The target, a host attachment protein from Gammaproteobacteria: MSKTWVLVAESSRAKIFEVETEETKKSLKELSDFSHSDSRSHKQHLSGSQQKESRHSQLTSQLDSHKSHERTEFARSLGEHLNNARNKGQFNKLILMSPPKFLGDLRKSLGHETNKFVVSEIDKNLVRHNISEIQAHMPARY

The starting design, an 81-residue minibinder: SEEQREALEDLAELREAYREWYLGKREPLREQLREALRENSSEAARAEEREIYREKLAFARDQYRDSRAEVREAVAAVRAQ

Here is the predicted structure of the unmutated complex.
């Protein structure tokens, strides 16, 4: 039985979803919502409010420019969570959705065995997006 | 303006981050294919693994293409201000 998890993360916030397949349809069920309390982005990210933001502001969220220490600390914490969940058999496929620099930090924070379960990466910050938008970025096969 | 210069510098950094991610995808995908081929001896299974590899590489390439276009449009918009 396939158990696919989707981590949607940036340096200050992350969500974990489980992929549910009912007959032929796939959907996402939110399992967890993580925040890093010291982040300035905790106060400013309103993905549903893009009608007021410049194009530059919308895209710079993809840089995820927090201090390297805070970024690495949050990635380590997420990696420990995912490593523990893998050890308990809670997933056997993992999809990562994260800005490109934080993806690197995440892959470094995962153990050797957990990295083997990563089946796809999407290099975008989708933390503030709704489930329909997140699902639209998933590959057709993984 | 100072604001425009900072915006263009941020966009250039983002463009480079997307490029580095995409260029970094090729070797891990090739290694996954090599491992899958070592684990499968039937020609049908090996052909399927090659197809999966091609699909994953195309997916990464399409993502990179879309990301480049987004940055290009944002650069144009900043410069039009």

The binder's two helices lie across a site formed by the target's helical stretches Arg55 to Leu63 and Pro100 to Leu103, the strand Ser120 to Ile122 with its flanking residues, and a loop around Pro139 and Arg141. Every gain, loss or lack of change described here is a computed estimate, and the structures too are modelled rather than measured. Each variant is made from and compared with the reference, the best design so far.

Q: Binder Gln32, in the first helix, only grazes target Val118. What does Q32I do?

A: Predicted affinity is about the same, and the starting design remains the reference. Isoleucine finds no lasting partner, so the substitution seems to give up little and add little.

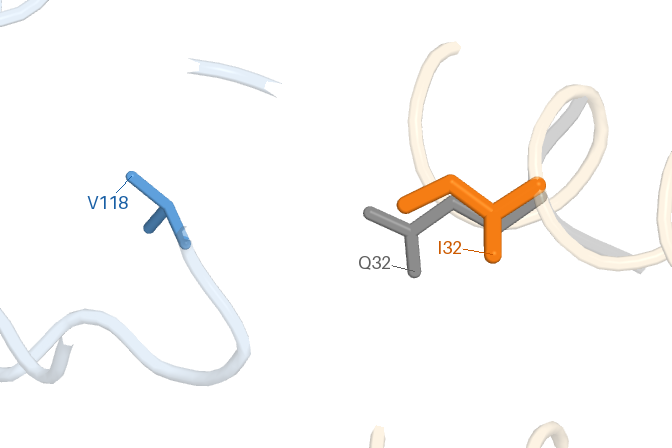
Q32I beside target Val118, with the old side chain gray, the new one orange and target residues blue. Each close-up shows one of several predicted models, with close polar atoms joined by dashes; the description keeps to bonds found in a majority of the models.

Q: Binder Leu14, in the first helix, rests against target Leu59, Gln62 and Leu63. How does L14V fare?

A: Predicted affinity decreases sharply, so leucine stays. The variant cannot be placed reliably on the target. Valine is probably too short to fill this largely nonpolar patch.

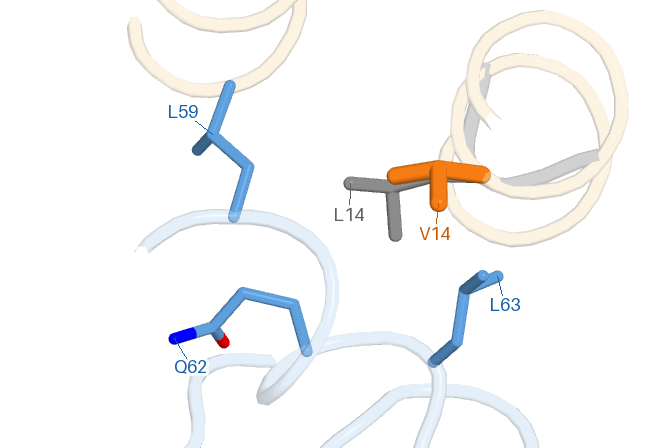
L14V with target Leu59, Gln62 and Leu63.

Q: Binder Lys25, in the first helix, forms a salt bridge with target Glu121. What follows from K25R?

A: A large increase in predicted affinity makes this the new reference. Arginine keeps the salt bridge and also lies against Glu121. Elsewhere, binder Gln32 gains a hydrogen bond to the target's Val118 backbone and binder Ile52 meets target Arg141, while binder Glu70 leaves target Leu59. The broad guanidinium group may help seat the binder along the strand.

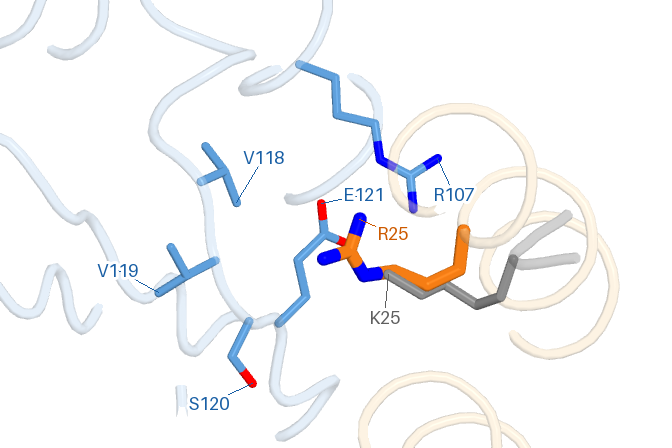
K25R with target Arg107 and Val118 through Glu121.

Q: With Arg25 in place, what happens when L14V shortens the binder leucine touching target Leu59, Gln62 and Leu63?

A: Predicted affinity again decreases steeply, and the substitution is dropped. The binder sits differently, with valine against target His56 and Leu59. Leucine's reach appears to support the original arrangement.

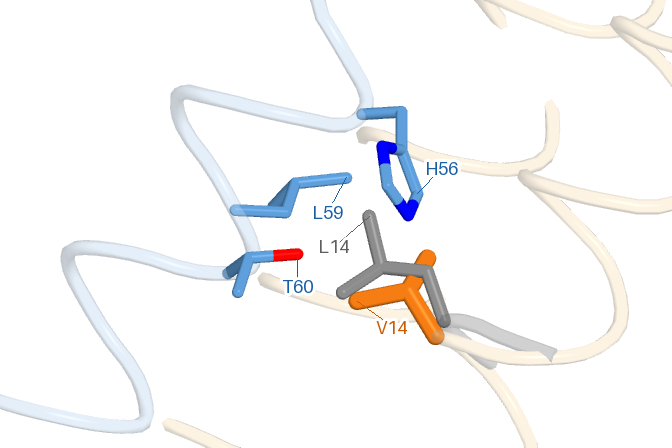
L14V with target His56, Leu59 and Thr60.

Q: Binder Val71, in the second helix, has no consistent contact with the target. What comes of V71I?

A: There is a large decrease in predicted affinity, so valine is kept. Isoleucine just brushes target Leu59, and the binder adopts another placement. Extra bulk might disturb the seating of the helices, but so faint a contact does not explain the loss.

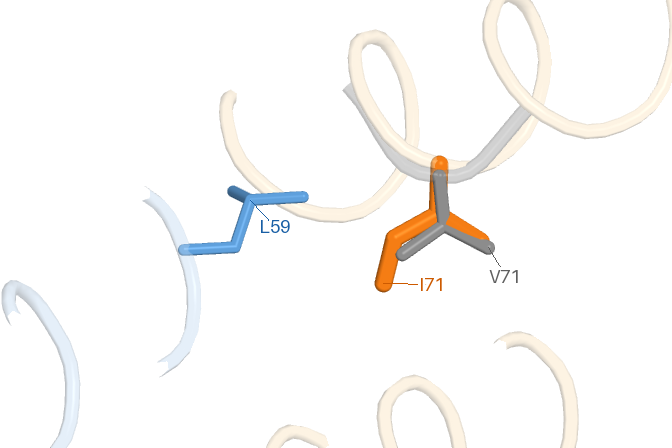
V71I near target Leu59.

Q: Binder Glu70, in the second helix, pairs with the charge of target Lys124. What is the effect of E70I?

A: Predicted affinity decreases greatly, and the reference stands. No dependable bound arrangement emerges. Isoleucine cannot form the salt bridge, which likely leaves the lysine without a partner.

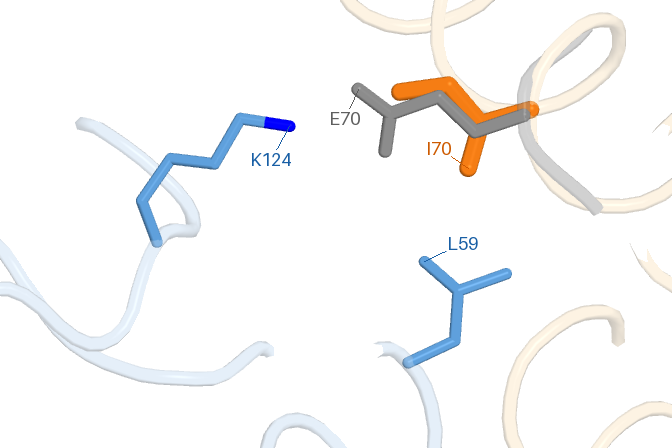
E70I with target Leu59 and Lys124.

Q: Binder Asp10, in the first helix, lies against target Thr60 and Leu63. How does D10L compare?

A: The variant is set aside after a large decrease in predicted affinity, and its position on the target is uncertain. Leucine might seem to suit these neighbours, but aspartate's smaller size or charge may matter more.

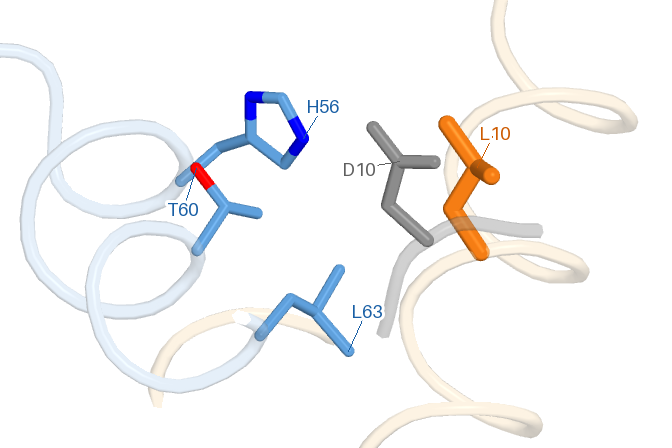
D10L with target His56, Thr60 and Leu63.

Q: Binder Phe59, in the second helix, presses on target Ile122 and Pro139. What does F59S do?

A: Predicted affinity decreases, so phenylalanine stays. Serine makes no persistent contact. New contacts with target Arg55, His56 and Thr60 appear elsewhere, but apparently cannot make up for the ring's nonpolar packing.

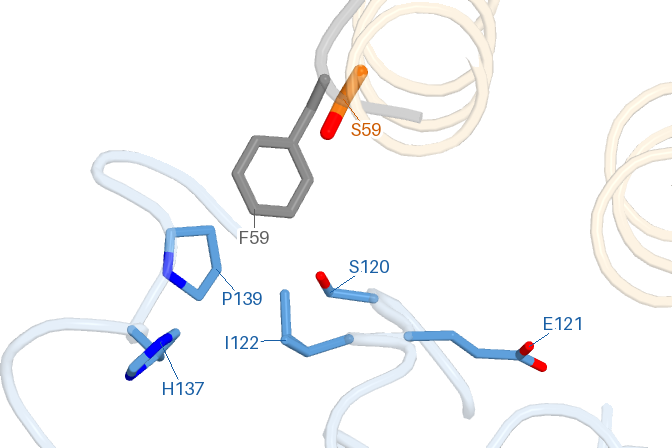
F59S with target Ser120 through Ile122, His137 and Pro139.

Q: Binder Ala17, in the first helix, sits against target Pro100 and Lys101. What about A17L?

A: It brings a steep decrease in predicted affinity and is not kept. The modelled binder has no well-defined placement, suggesting that leucine crowds a space suited to a methyl group.

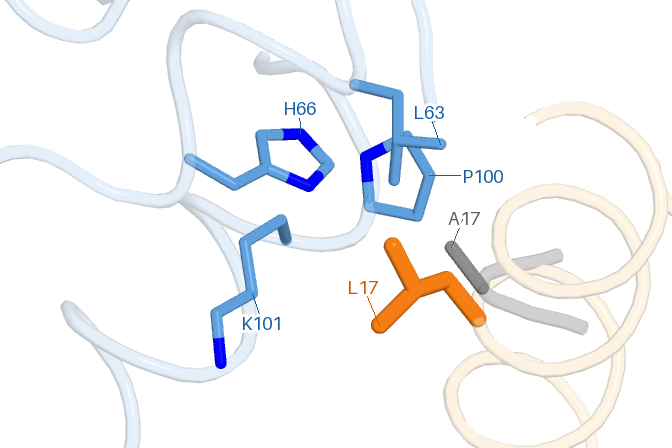
A17L with target Leu63, His66, Pro100 and Lys101.

Q: Binder Lys56, in the second helix, hydrogen-bonds to the backbone of target Val119 and touches target Tyr142. How does K56R fare?

A: Predicted affinity increases, and Arg56 joins Arg25 in the reference. Arginine rests against Val119 in place of lysine's contacts. Binder Trp21 now reaches target Pro100, binder Arg25 bonds to the Val119 backbone, and binder Glu35 forms a salt bridge with target Lys116. Binder Ile52 loses target Arg141, and binder Gln63 the target's Asp123 backbone. The benefit may come from this wider adjustment.

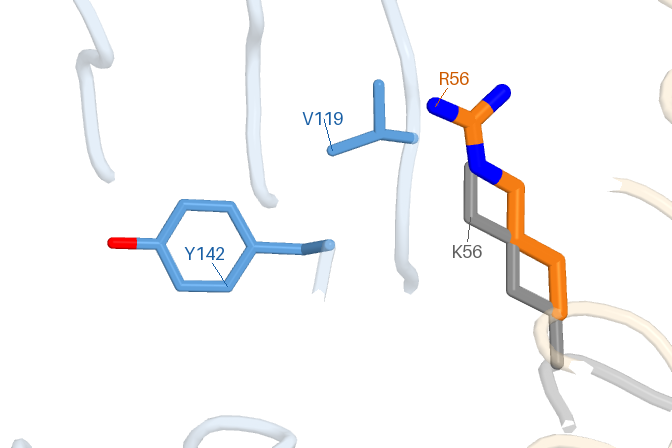
K56R with target Val119 and Tyr142.

Q: Binder Gln32 now touches target Lys116 and hydrogen-bonds to the backbone there and at Val118. What does Q32I do in this setting?

A: Predicted affinity holds roughly steady, and the reference is unchanged. Isoleucine loses the hydrogen bonds but still meets Lys116, as binder Glu31 now does, while binder Arg25 shifts its backbone bond to target Val118. These contacts may offset the loss.

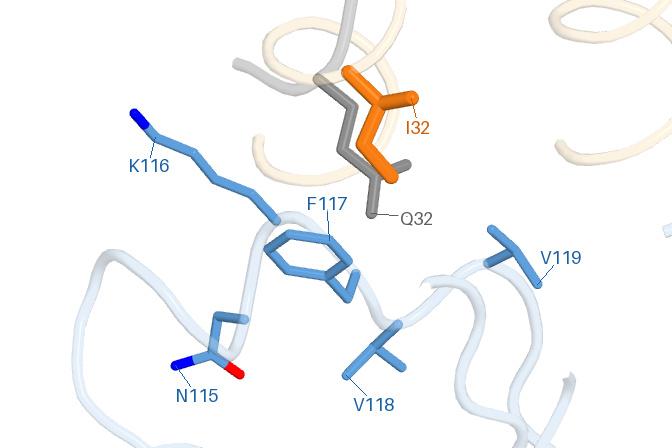
Q32I with target Asn115 through Val119.

Q: What happens when F59V replaces the binder ring lying on target Ile122 and Pro139?

A: The result is a decrease in predicted affinity, and Phe59 is retained. Like serine, valine fails to stay in touch with the target, so being nonpolar seems insufficient without the reach.

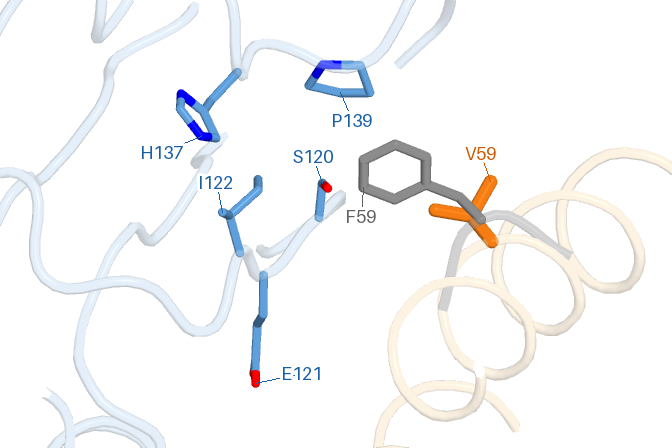
F59V with target Ser120 through Ile122, His137 and Pro139.

Q: Binder Arg25 lies against target Glu121, forms a salt bridge with it and bonds to the target's Val119 backbone. What follows from R25A?

A: Predicted affinity hardly moves, and the reference keeps arginine. Alanine only skims target Arg107 and Glu121. The backbone of binder Gly24 gains a hydrogen bond to Arg107, while binder Asp10 loses target Leu63. The new bond, or the presence of Arg56, may compensate, so the earlier benefit of K25R seems to depend on context.

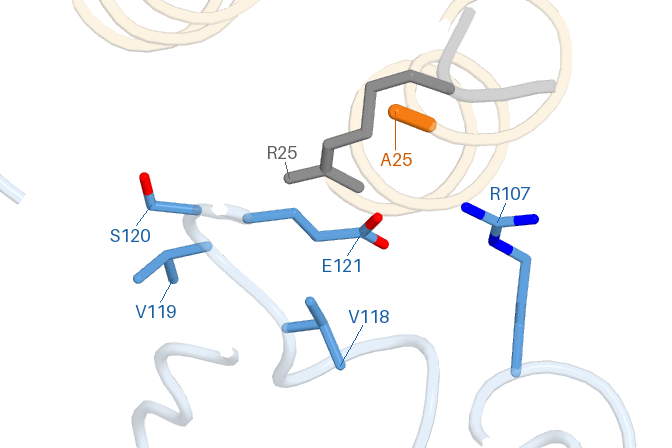
R25A with target Arg107 and Val118 through Glu121.

Q: In the reference, binder Asp10 still touches target Thr60 and Leu63. How does D10L behave alongside Arg56?

A: Once more predicted affinity decreases sharply, and aspartate stays. The binder again lacks a reliable placement, which suggests that leucine is a poor match here in either background.

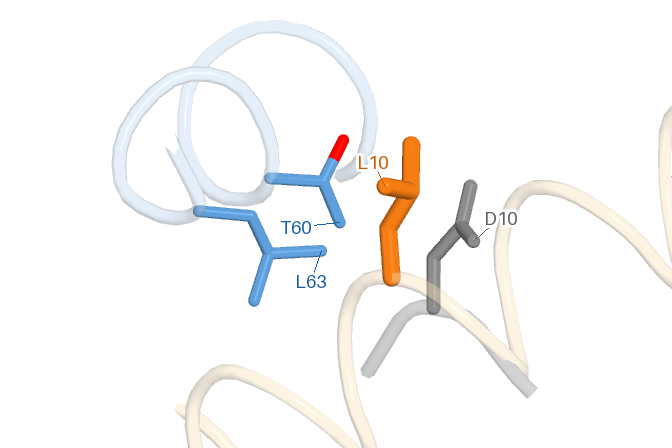
D10L with target Thr60 and Leu63.

Q: Binder Pro28, within the first helix, makes only glancing contact with target Arg107. What is the effect of P28L?

A: An increase in predicted affinity carries Leu28 into the reference. Leucine settles against target Asn115, binder Arg25 meets target Ser120, and binder Gln32 moves a backbone bond from target Lys116 to Asn115. Binder Glu48 and Val78 lose target Arg141 and His56, respectively. The added packing may help, as may removing a proline, which interrupts helical hydrogen bonding.

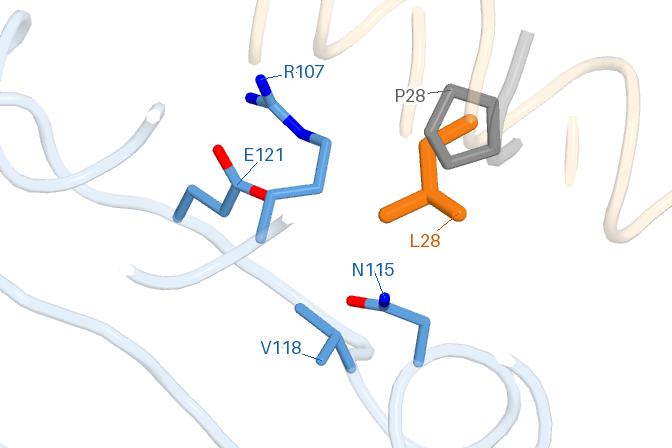
P28L with target Arg107, Asn115, Val118 and Glu121.

Q: Binder Gln63, in the second helix, bonds to the backbone of target Glu121 and touches target Ile122. What comes of Q63I?

A: Predicted affinity is essentially unchanged, so glutamine remains. Isoleucine leans on target Asp123 instead, and binder Val78 regains target His56, apparently an even trade.

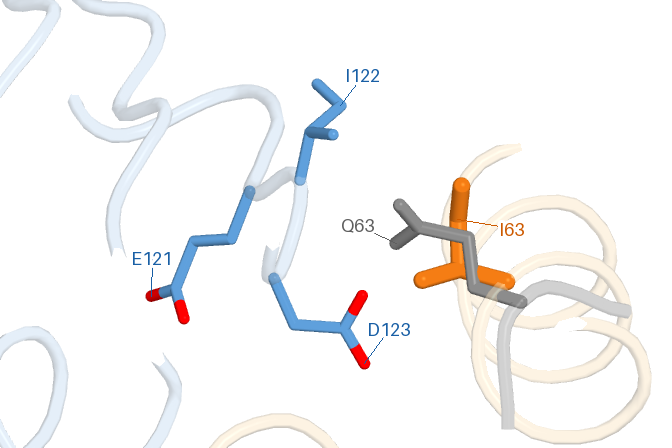
Q63I with target Glu121, Ile122 and Asp123.

Q: Binder Glu55, in the second helix, forms a salt bridge with target Arg141. How does E55V compare?

A: Little changes in predicted affinity, and glutamate is kept. Valine lies against the same arginine, so packing may stand in for the charge pair.

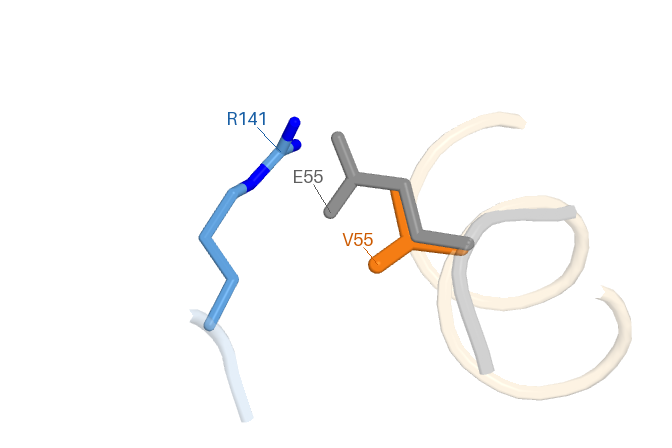
E55V beside target Arg141.

Q: Binder Gln32 now hydrogen-bonds to the target backbone at Asn115 and Val118. What does Q32L do?

A: Predicted affinity stays about level, and the reference stands. Leucine contacts target Lys116 and binder Leu28 reaches target Arg107. Binder Gln63 switches its hydrogen bond from target Glu121 to Asp123, and binder Arg25 leaves target Ser120. As with isoleucine, glutamine's bonds appear replaceable.

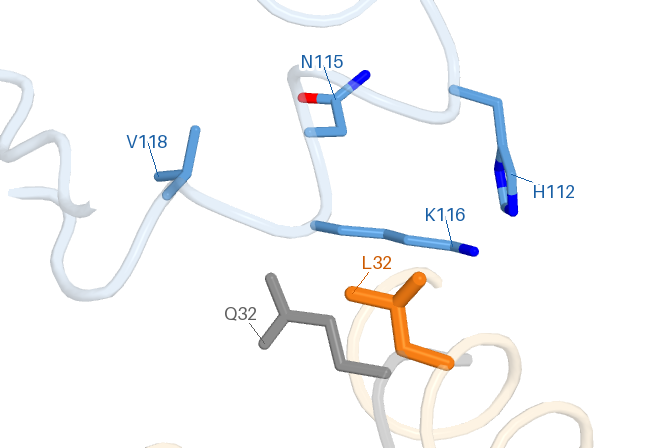
Q32L with target His112, Asn115, Lys116 and Val118.

The best design overall carries K25R, P28L and K56R, with a large increase in predicted affinity over the start: SEEQREALEDLAELREAYREWYLGRRELLREQLREALRENSSEAARAEEREIYRERLAFARDQYRDSRAEVREAVAAVRAQ

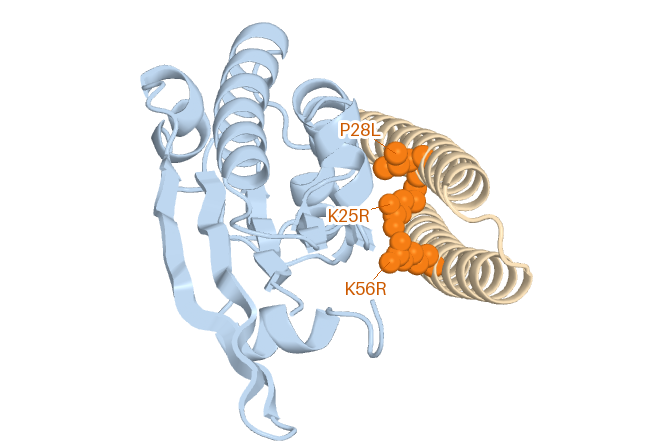
The final complex, with the target pale blue, the binder pale orange and the side chains changed by K25R, P28L and K56R as orange spheres.

The predictions favor a binder whose first helix fits closely against the target's helical patches. That means leucine's reach at position 14 for target Leu59, Gln62 and Leu63, a small alanine at 17 beside target Pro100, and aspartate over leucine at 10. Binder Tyr18 and Trp21 also contact target Pro100 and Asp123, though no variant tests them. On the second helix, the predictions favor a large nonpolar ring at 59 over target Ile122 and Pro139, and glutamate at 70 opposite target Lys124.

Along the target's Asn115 to Glu121 stretch, they favor leucine over proline at binder position 28 and arginine over lysine at 25 and 56, although alanine does about as well at 25 once Arg56 is present. Binder positions 32, 55 and 63 accept the nonpolar replacements tried without predicted gain. The changes to avoid are shortening binder Leu14 or Phe59, enlarging Ala17 or Val71, and exchanging Asp10 or Glu70 for a branched hydrophobic side chain.